Researcher: The target is Cmr5, a CRISPR type III-B/RAMP module-associated protein from Bacillota.

Target sequence: MAEILTYAEAEEIYHVMEANIDRRDEDIAGMYKDMKARAVKYANIRAGWNLLSTAEKREKDPSRTTAHDAFIASLGSIARLEGEAGKQWRERLSDDRKRIGDFACFIALFEGVQAR

Starting nanobody, numbered sequentially: QVQLQESGGGLVQPGGSLRLSCAASGSIISIYAVGWYRQVPGKERELVATIIGFGGQDFADSARGRFTISRGNAKNTVYLQMNNLKPEDTAVYYCWSAEIFNFDDVTWGQGTQVTVSS

Here is the predicted structure of the unmutated complex.
Amino acid sequence: MAEILTYAEAEEIYHVMEANIDRRDEDIAGMYKDMKARAVKYANIRAGWNLLSTAEKREKDPSRTTAHDAFIASLGSIARLEGEAGKQWRERLSDDRKRIGDFACFIALFEGVQAR
Amino acid sequence: QVQLQESGGGLVQPGGSLRLSCAASGSIISIYAVGWYRQVPGKERELVATIIGFGGQDFADSARGRFTISRGNAKNTVYLQMNNLKPEDTAVYYCWSAEIFNFDDVTWGQGTQVTVSS
């Protein structure tokens, strides 16, 4: 059972992820910017979720799932580029839906990037 | 704990404007989203506007184009500017906040009444 992601753990994972990129590579920088945009989009959907009616949740659940899947895919792409260091932080984060969503909210807090 | 206090509601004629304020106090550093919802008695509440961090904004279709949401300079106040108000905007308006790692529970205030009537 995955443990709840803490602020300290999210910050550690984010730091390792950021420290292991080649900042001179414009394609990699673009992948990072895209990952952050996906985090903000997913965080936005999560922020209002518990205020929705049951019918609204049912209607919007495919959009939430799409946003989750898009974000987790971008994390995988970054992790693959970072090799062994990427494998380690990616496995530490896990695929637990709550941990992934909490990580997206952490990034949104940290970056303040406007949702697309 | 975060505490929220709404203000700025009142009675206004159709076509008029109001500016609602939401003041946050307490441990505000972990808030990643702030917004407004409204409640008409006997109906389900409606999410009106959301602001993520400093930039990301979203609006209900009923509010888009008429309402704007903004944050004050110190991060502890959020405003909802409501223009071209209509009778169907009559509701109690609640500010809400979402904290990182606790997205299932939002914090909300006590609400402020907005009444749009001629």

Modeller: All structures and binding changes here come from predictions of each variant's interface, not from measurements.

Researcher: What does Y32E/A33S/G53D do to the nanobody?

Modeller: Predicted binding is weaker, and no reliable pose emerges. In the starting design, our baseline, CDR1 Tyr32 packs against target Ala43, Ala47, Cys105 and Leu109 and hydrogen-bonds to the Ala47 backbone. Binder Ala33 and Gly53 only graze the target. Acidic side chains may suit this largely nonpolar patch poorly.

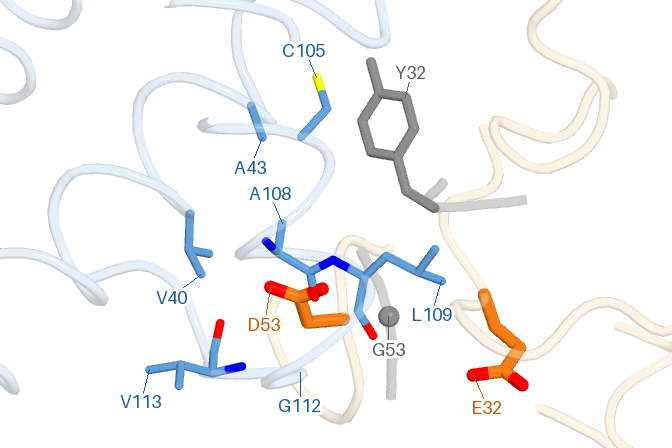
Y32E and G53D are laid onto the earlier pose near target Ala43, Cys105 and Leu109, with old side chains gray, new ones orange and target residues blue. In every panel, a dashed line is a polar contact in that particular model; the discussion ignores those that don't recur across predictions.

Researcher: And Y32I/I52Y/F54I/G56R?

Modeller: This is computed to be unfavorable, again without a dependable pose. It removes the Tyr32 ring and enlarges CDR2 Ile52, which rests on target Asn44. Binder Phe54 and Gly56 have little or no contact to lose. No single replacement can be blamed.

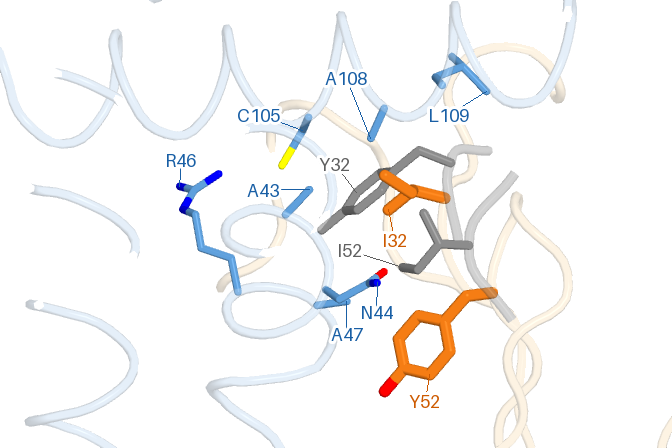
Y32I and I52Y are shown near target Ala43, Asn44 and Ala47.

Researcher: What about A33P/D58W?

Modeller: The predicted effect is negative, with the pose uncertain. Binder Ala33 and Asp58 merely brush target Ala47 and Asn44, respectively, so the old contacts explain little. Proline might distort the end of CDR1, or tryptophan might be too bulky.

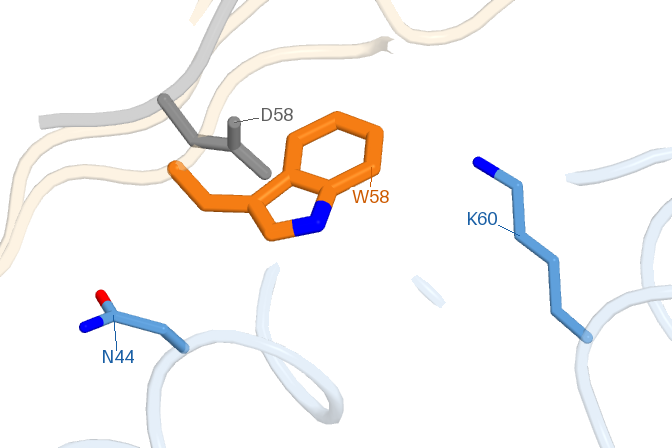
D58W is shown near target Asn44 and Lys60.

Researcher: How does F54E/G55I/D58N/A98Q fare?

Modeller: Predicted binding is much stronger, and this mutant becomes the baseline. In CDR3, Ala98 only grazes target Ala47, whereas the longer, polar Gln98 hydrogen-bonds to the backbone of target Gly48. In CDR2, Glu54 settles against target Gly112, Ile55 brushes target Ala115, and Asn58 stays marginal. Binder Ile100 also gains packing on target Asp102. The hydrogen bond plausibly helps, but the replacements share the credit.

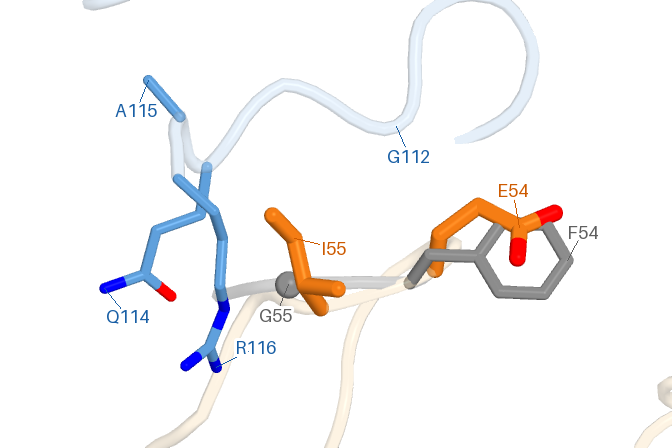
F54E and G55I are shown near target Gly112 and Ala115.

Researcher: From there, what happens with I55W/G56L/Q98P?

Modeller: The predicted effect is strongly negative, and no trustworthy pose remains. Proline cannot supply Gln98's hydrogen bond to the target backbone and may bend CDR3. The larger residues at binder positions 55 and 56 could also crowd CDR2.

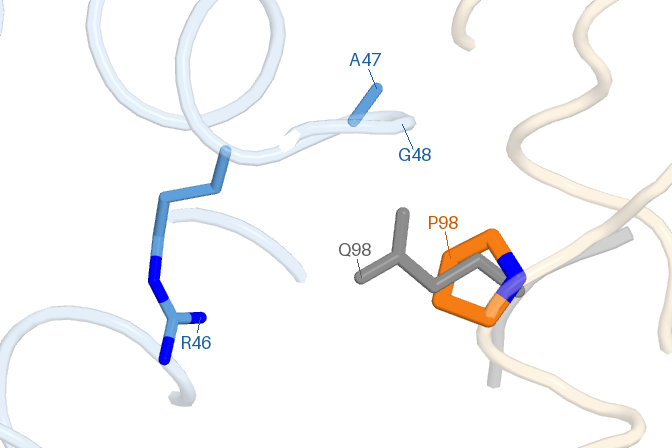
Q98P is laid onto the earlier pose near target Arg46, Ala47 and Gly48.

Researcher: And Y32S/A33G/G53Q?

Modeller: It is computed to be highly unfavorable, with no settled pose. Serine is probably too short to cover target Ala43, Ala47 and Cys105 as Tyr32 does. Binder Ala33 and Gly53 make only glancing contacts, though changing them could alter the loops' shapes.

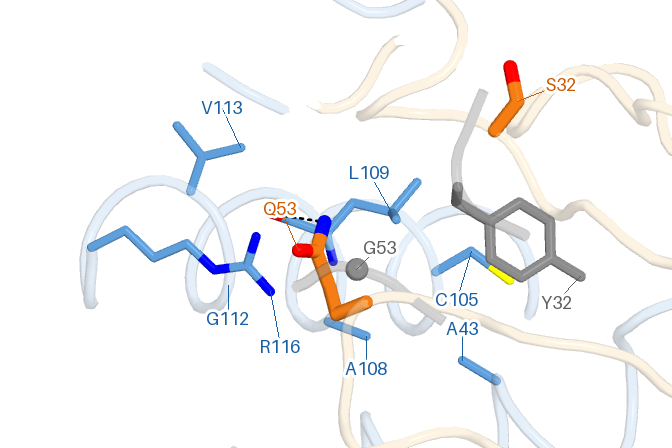
Y32S and G53Q are shown near target Ala43, Cys105 and Ala108.

Researcher: What comes of I28S/G56N/N102G?

Modeller: Predicted binding is stronger, so this is the new baseline. Asn56 hydrogen-bonds to the backbone of target Ala108, where glycine had no steady contact. Binder Gly102 now skims target Ile4 and Lys98, while position 28 still makes no lasting contact. Elsewhere, binder Asp104 gains a salt bridge to target Lys98 and Ile55 packs on target Gly112, although binder Phe103 leaves target Arg46 and Trp49. Glycine's flexibility may let CDR3 resettle.

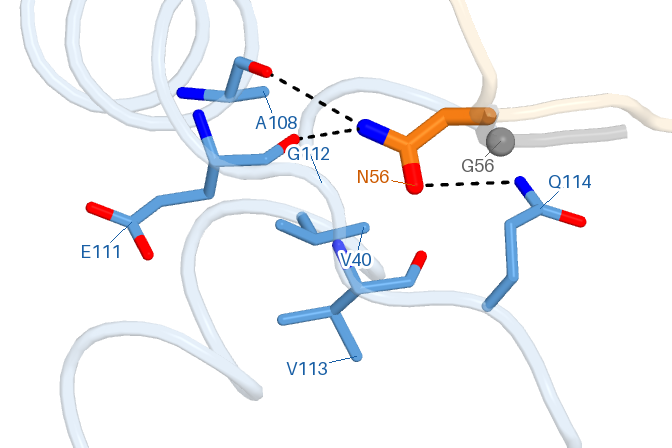
G56N is shown near target Val40, Ala108 and Gly112.

Researcher: What does N56L/F101R change?

Modeller: Predicted binding is weaker. CDR3 Phe101 normally nestles among target Leu5, Thr6, Tyr7, Ala10, Asp102 and Phe106. Arginine trades that packing for a backbone hydrogen bond to target Lys98. Leu56 packs on target Val40 but cannot make asparagine's hydrogen bond, and binder Asp104 loses its salt bridge. The partly aromatic pocket probably suits a neutral ring better than a charge.

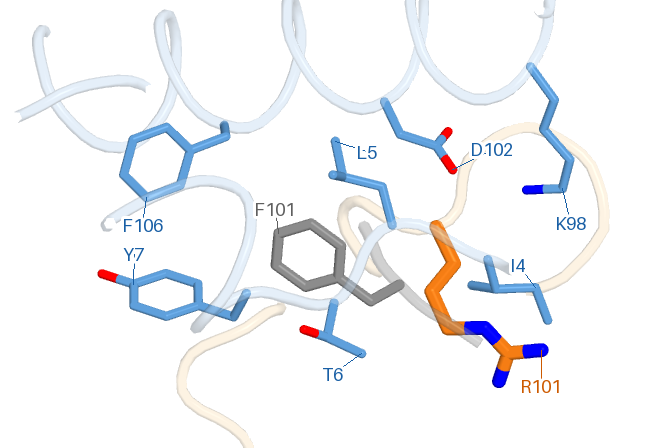
F101R is shown near target Tyr7, Lys98 and Phe106.

Researcher: How about I55Y/I100R/G102A/D104R?

Modeller: This is computed to be very unfavorable. Arg104 pairs with target Asp102, but sits near the like charges of target Arg46 and Lys98, where aspartate had a salt bridge to the lysine. Arg100 packs on target Tyr7 and Leu109, giving up isoleucine's contacts with Asp102, Cys105 and Phe106. Tyr55 moves from target Gly112 to Val113, and binder Ala102 has no steady partner. Repulsion and poorer nonpolar packing may both contribute.

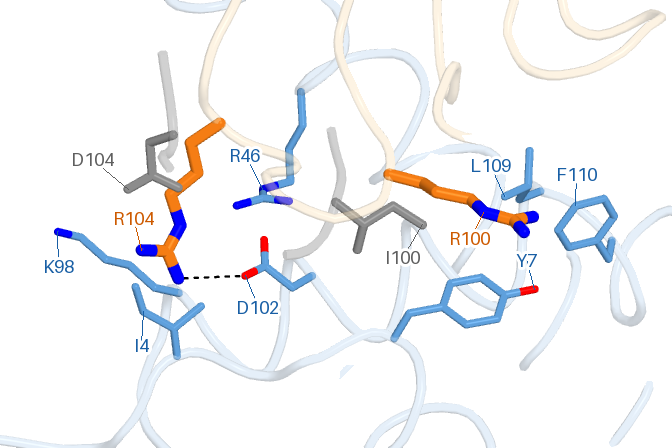
D104R and I100R are shown near target Arg46, Lys98, Asp102 and Leu109.

Researcher: And I55L/V106Q?

Modeller: The predicted effect is about neutral, and the baseline stays. Leu55 packs on target Gly112 as isoleucine does, and CDR3 Gln106 keeps valine's contact with target Leu51. Both positions seem tolerant, even though framework Arg45 and Leu47 lose their packing on that leucine.

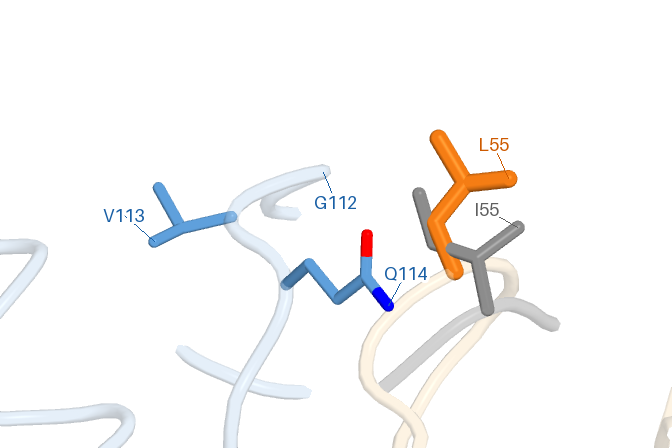
I55L is shown near target Gly112, Val113 and Gln114.

Researcher: What about I29T/Y32F/I55Q?

Modeller: Predicted binding is essentially unchanged, so we keep the baseline. Phe32 still covers target Ala43, Ala47 and Cys105, but loses the backbone hydrogen bond and the Leu109 contact. That suggests the tyrosine hydroxyl is dispensable. Thr29 grazes target Tyr7 as before, Gln55 leaves target Gly112, and binder Asn56 gains a possibly compensating hydrogen bond to target Asn44.

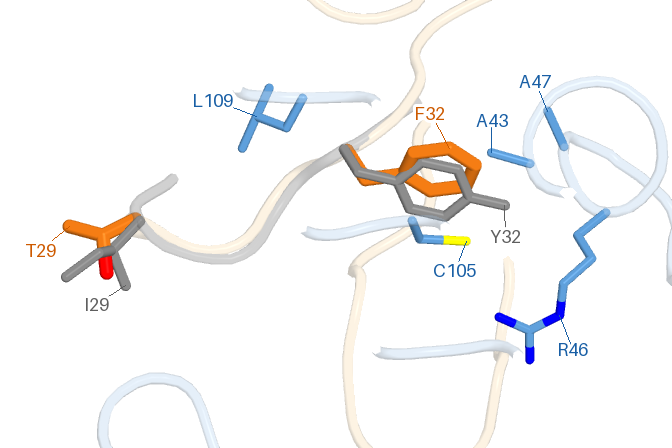
Y32F and I29T are shown with target Ala43, Ala47 and Cys105.

Researcher: How does I100A/F101Y/D104V compare?

Modeller: The predicted effect is sharply negative. Little Ala100 retains only target Cys105, and Tyr101 only target Thr6 and Tyr7, so both lose target Phe106. Val104 has no charge to pair with target Lys98 and loses steady contact. The added hydroxyl may fit the pocket badly, but with so much of CDR3 altered, its own cost is unknown.

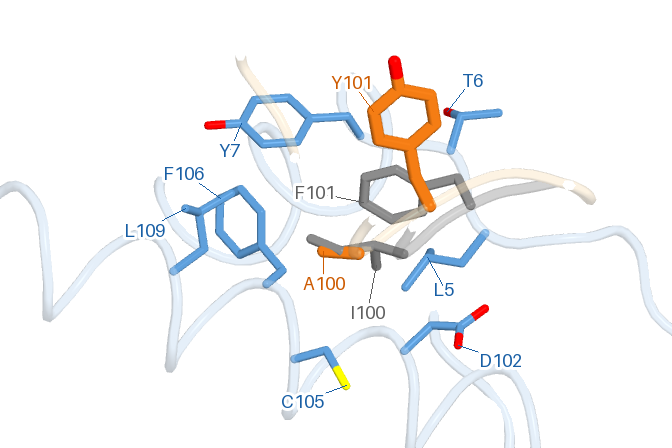
F101Y and I100A are shown near target Tyr7, Cys105 and Phe106.

Researcher: What happens with I31L/F103L?

Modeller: It is computed to be favorable and becomes the baseline. CDR1 Ile31 only brushes target Leu109, while the differently branched Leu31 packs against the ring of target Tyr7. Leu103 lightly touches target Ile4 and Lys98, where phenylalanine had no steady contact. In CDR2, Ile52 gains target Leu109, and Asn56 hydrogen-bonds to target Asn44 and packs on Gly112. Binder Tyr32 lets go of target Ala43 and Ala47, so those contacts appear replaceable.

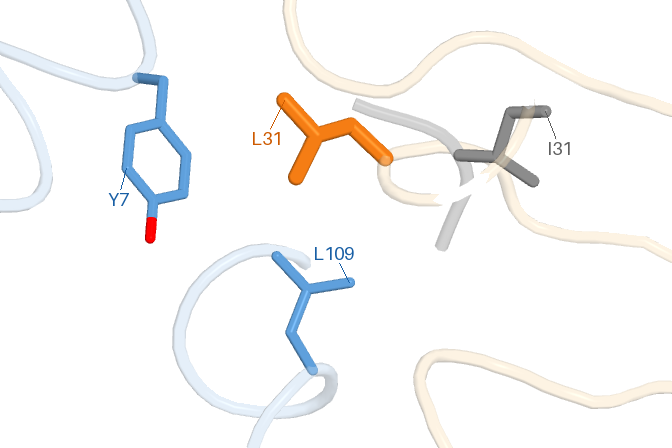
I31L is shown near target Tyr7 and Leu109.

Researcher: And Q57K/G102I?

Modeller: Predicted binding is far weaker. Binder Gly102 makes a backbone hydrogen bond to target Lys98, whereas Ile102 just grazes target Ile4. Lys57 stays peripheral, like glutamine. Binder Asn56 also loses its bond to target Asn44, and Phe101 loses target Ala10. A branched side chain may restrict the backbone shape that glycine allows.

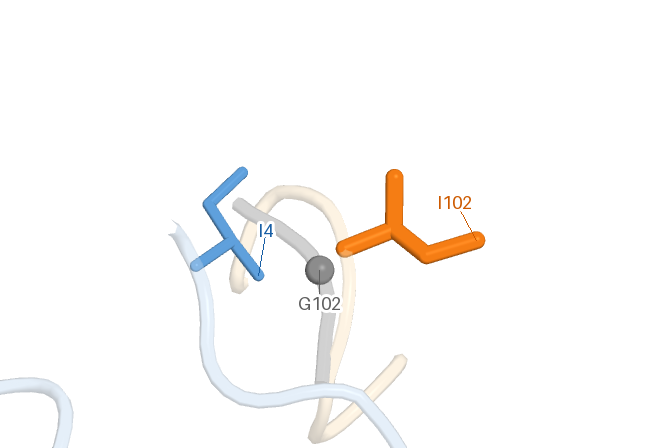
G102I is shown beside target Ile4.

Researcher: What does T50G/G53L/F101H/G102A do?

Modeller: This is computed to be markedly unfavorable, and its pose is unreliable. It puts a smaller, more polar ring in place of Phe101 and changes the glycine that bonds to target Lys98. Binder Thr50 and Gly53 touch the target only lightly, so any effect there may come through CDR2's shape.

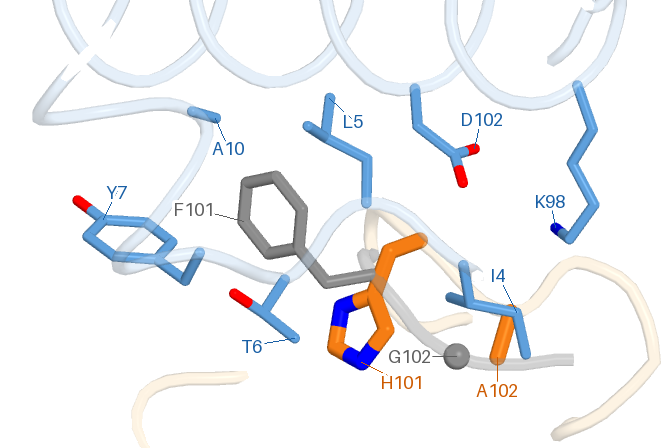
F101H and G102A are shown near target Tyr7, Lys98 and Asp102.

Researcher: How about T50G/F101I/G102D?

Modeller: The predicted effect is strongly negative, and the pose shifts. Ile101 keeps target Thr6, Tyr7 and Phe106 but misses Leu5, Ala10 and Asp102, suggesting that hydrophobicity alone does not fill the pocket. Binder Asp102 packs on target Ile4 instead of bonding to Lys98. Gly50 has no steady contact, and binder Leu31 comes off target Tyr7.

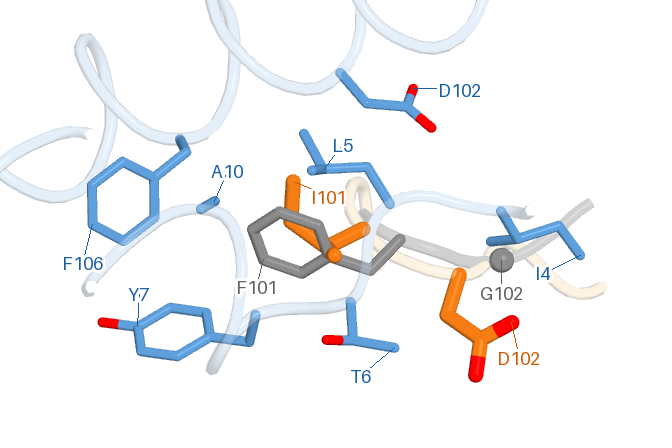
F101I and G102D are shown near target Ile4, Tyr7 and Phe106.

Researcher: And E54F/F101R/L103T/D104E?

Modeller: Predicted binding is much weaker. Arg101 abandons the pocket for target Ile4. In this baseline, Asp104 forms salt bridges with target Arg46 and Lys98. The longer Glu104 keeps the backbone hydrogen bond to target Asn50 but pairs with Arg64 instead, so length may matter as well as charge. Binder Phe54 and Thr103 lose their predecessors' faint contacts.

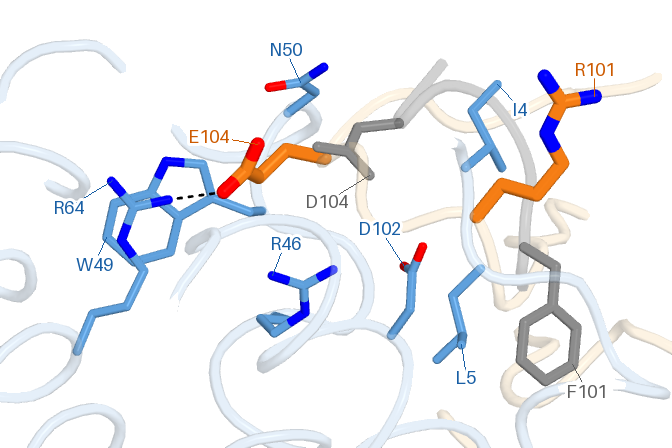
F101R and D104E are shown near target Ile4, Arg46, Asn50 and Arg64.

Researcher: Which design is best overall?

Modeller: The one combining F54E/G55I/D58N/A98Q, I28S/G56N/N102G and I31L/F103L. Its predicted binding is much stronger than the starting design's, and its interface is modelled with confidence.

Its sequence is: QVQLQESGGGLVQPGGSLRLSCAASGSSISLYAVGWYRQVPGKERELVATIIGEINQNFADSARGRFTISRGNAKNTVYLQMNNLKPEDTAVYYCWSQEIFGLDDVTWGQGTQVTVSS

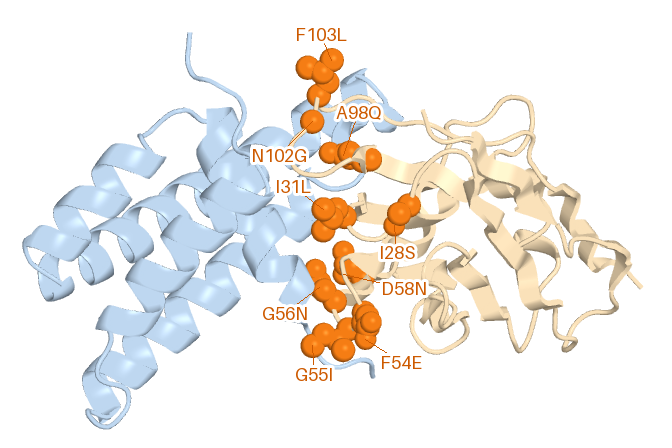
The final complex shows the target in pale blue and the binder in pale orange, with side chains that differ from the start as orange spheres.

Researcher: So what does this target want from a binder?

Modeller: The predictions favor a CDR3 that is nonpolar at its tip and acidic just beyond. Phe101 fills the pocket around target Tyr7 and Phe106, and Ile100 covers target Cys105 and Leu109. Flexible Gly102 and short, acidic Asp104 engage target Lys98, with the aspartate also reaching target Arg46. Neutral amides at binder positions 56 and 98 supply hydrogen bonds to target Asn44 and the Gly48 backbone.

Around these, the predictions favor aliphatic packing by Leu31 on target Tyr7 and by Ile52 on target Ala43, Ala108 and Leu109. Binder Tyr37, Arg45, Leu47, Trp96, Val106 and Trp108 surround target Leu51, although only position 106 is varied among them. Binder position 55 tolerates leucine or glutamine, and position 32 accepts phenylalanine.

They disfavor mutants that replace Phe101, put arginine or alanine at 100, enlarge Gly102 or alter Asp104. The same goes for those that remove the ring at 32, put a large aromatic at 55, or change Ala33 or Gly53. Every mutant carries several replacements, so these preferences for individual positions remain inferences.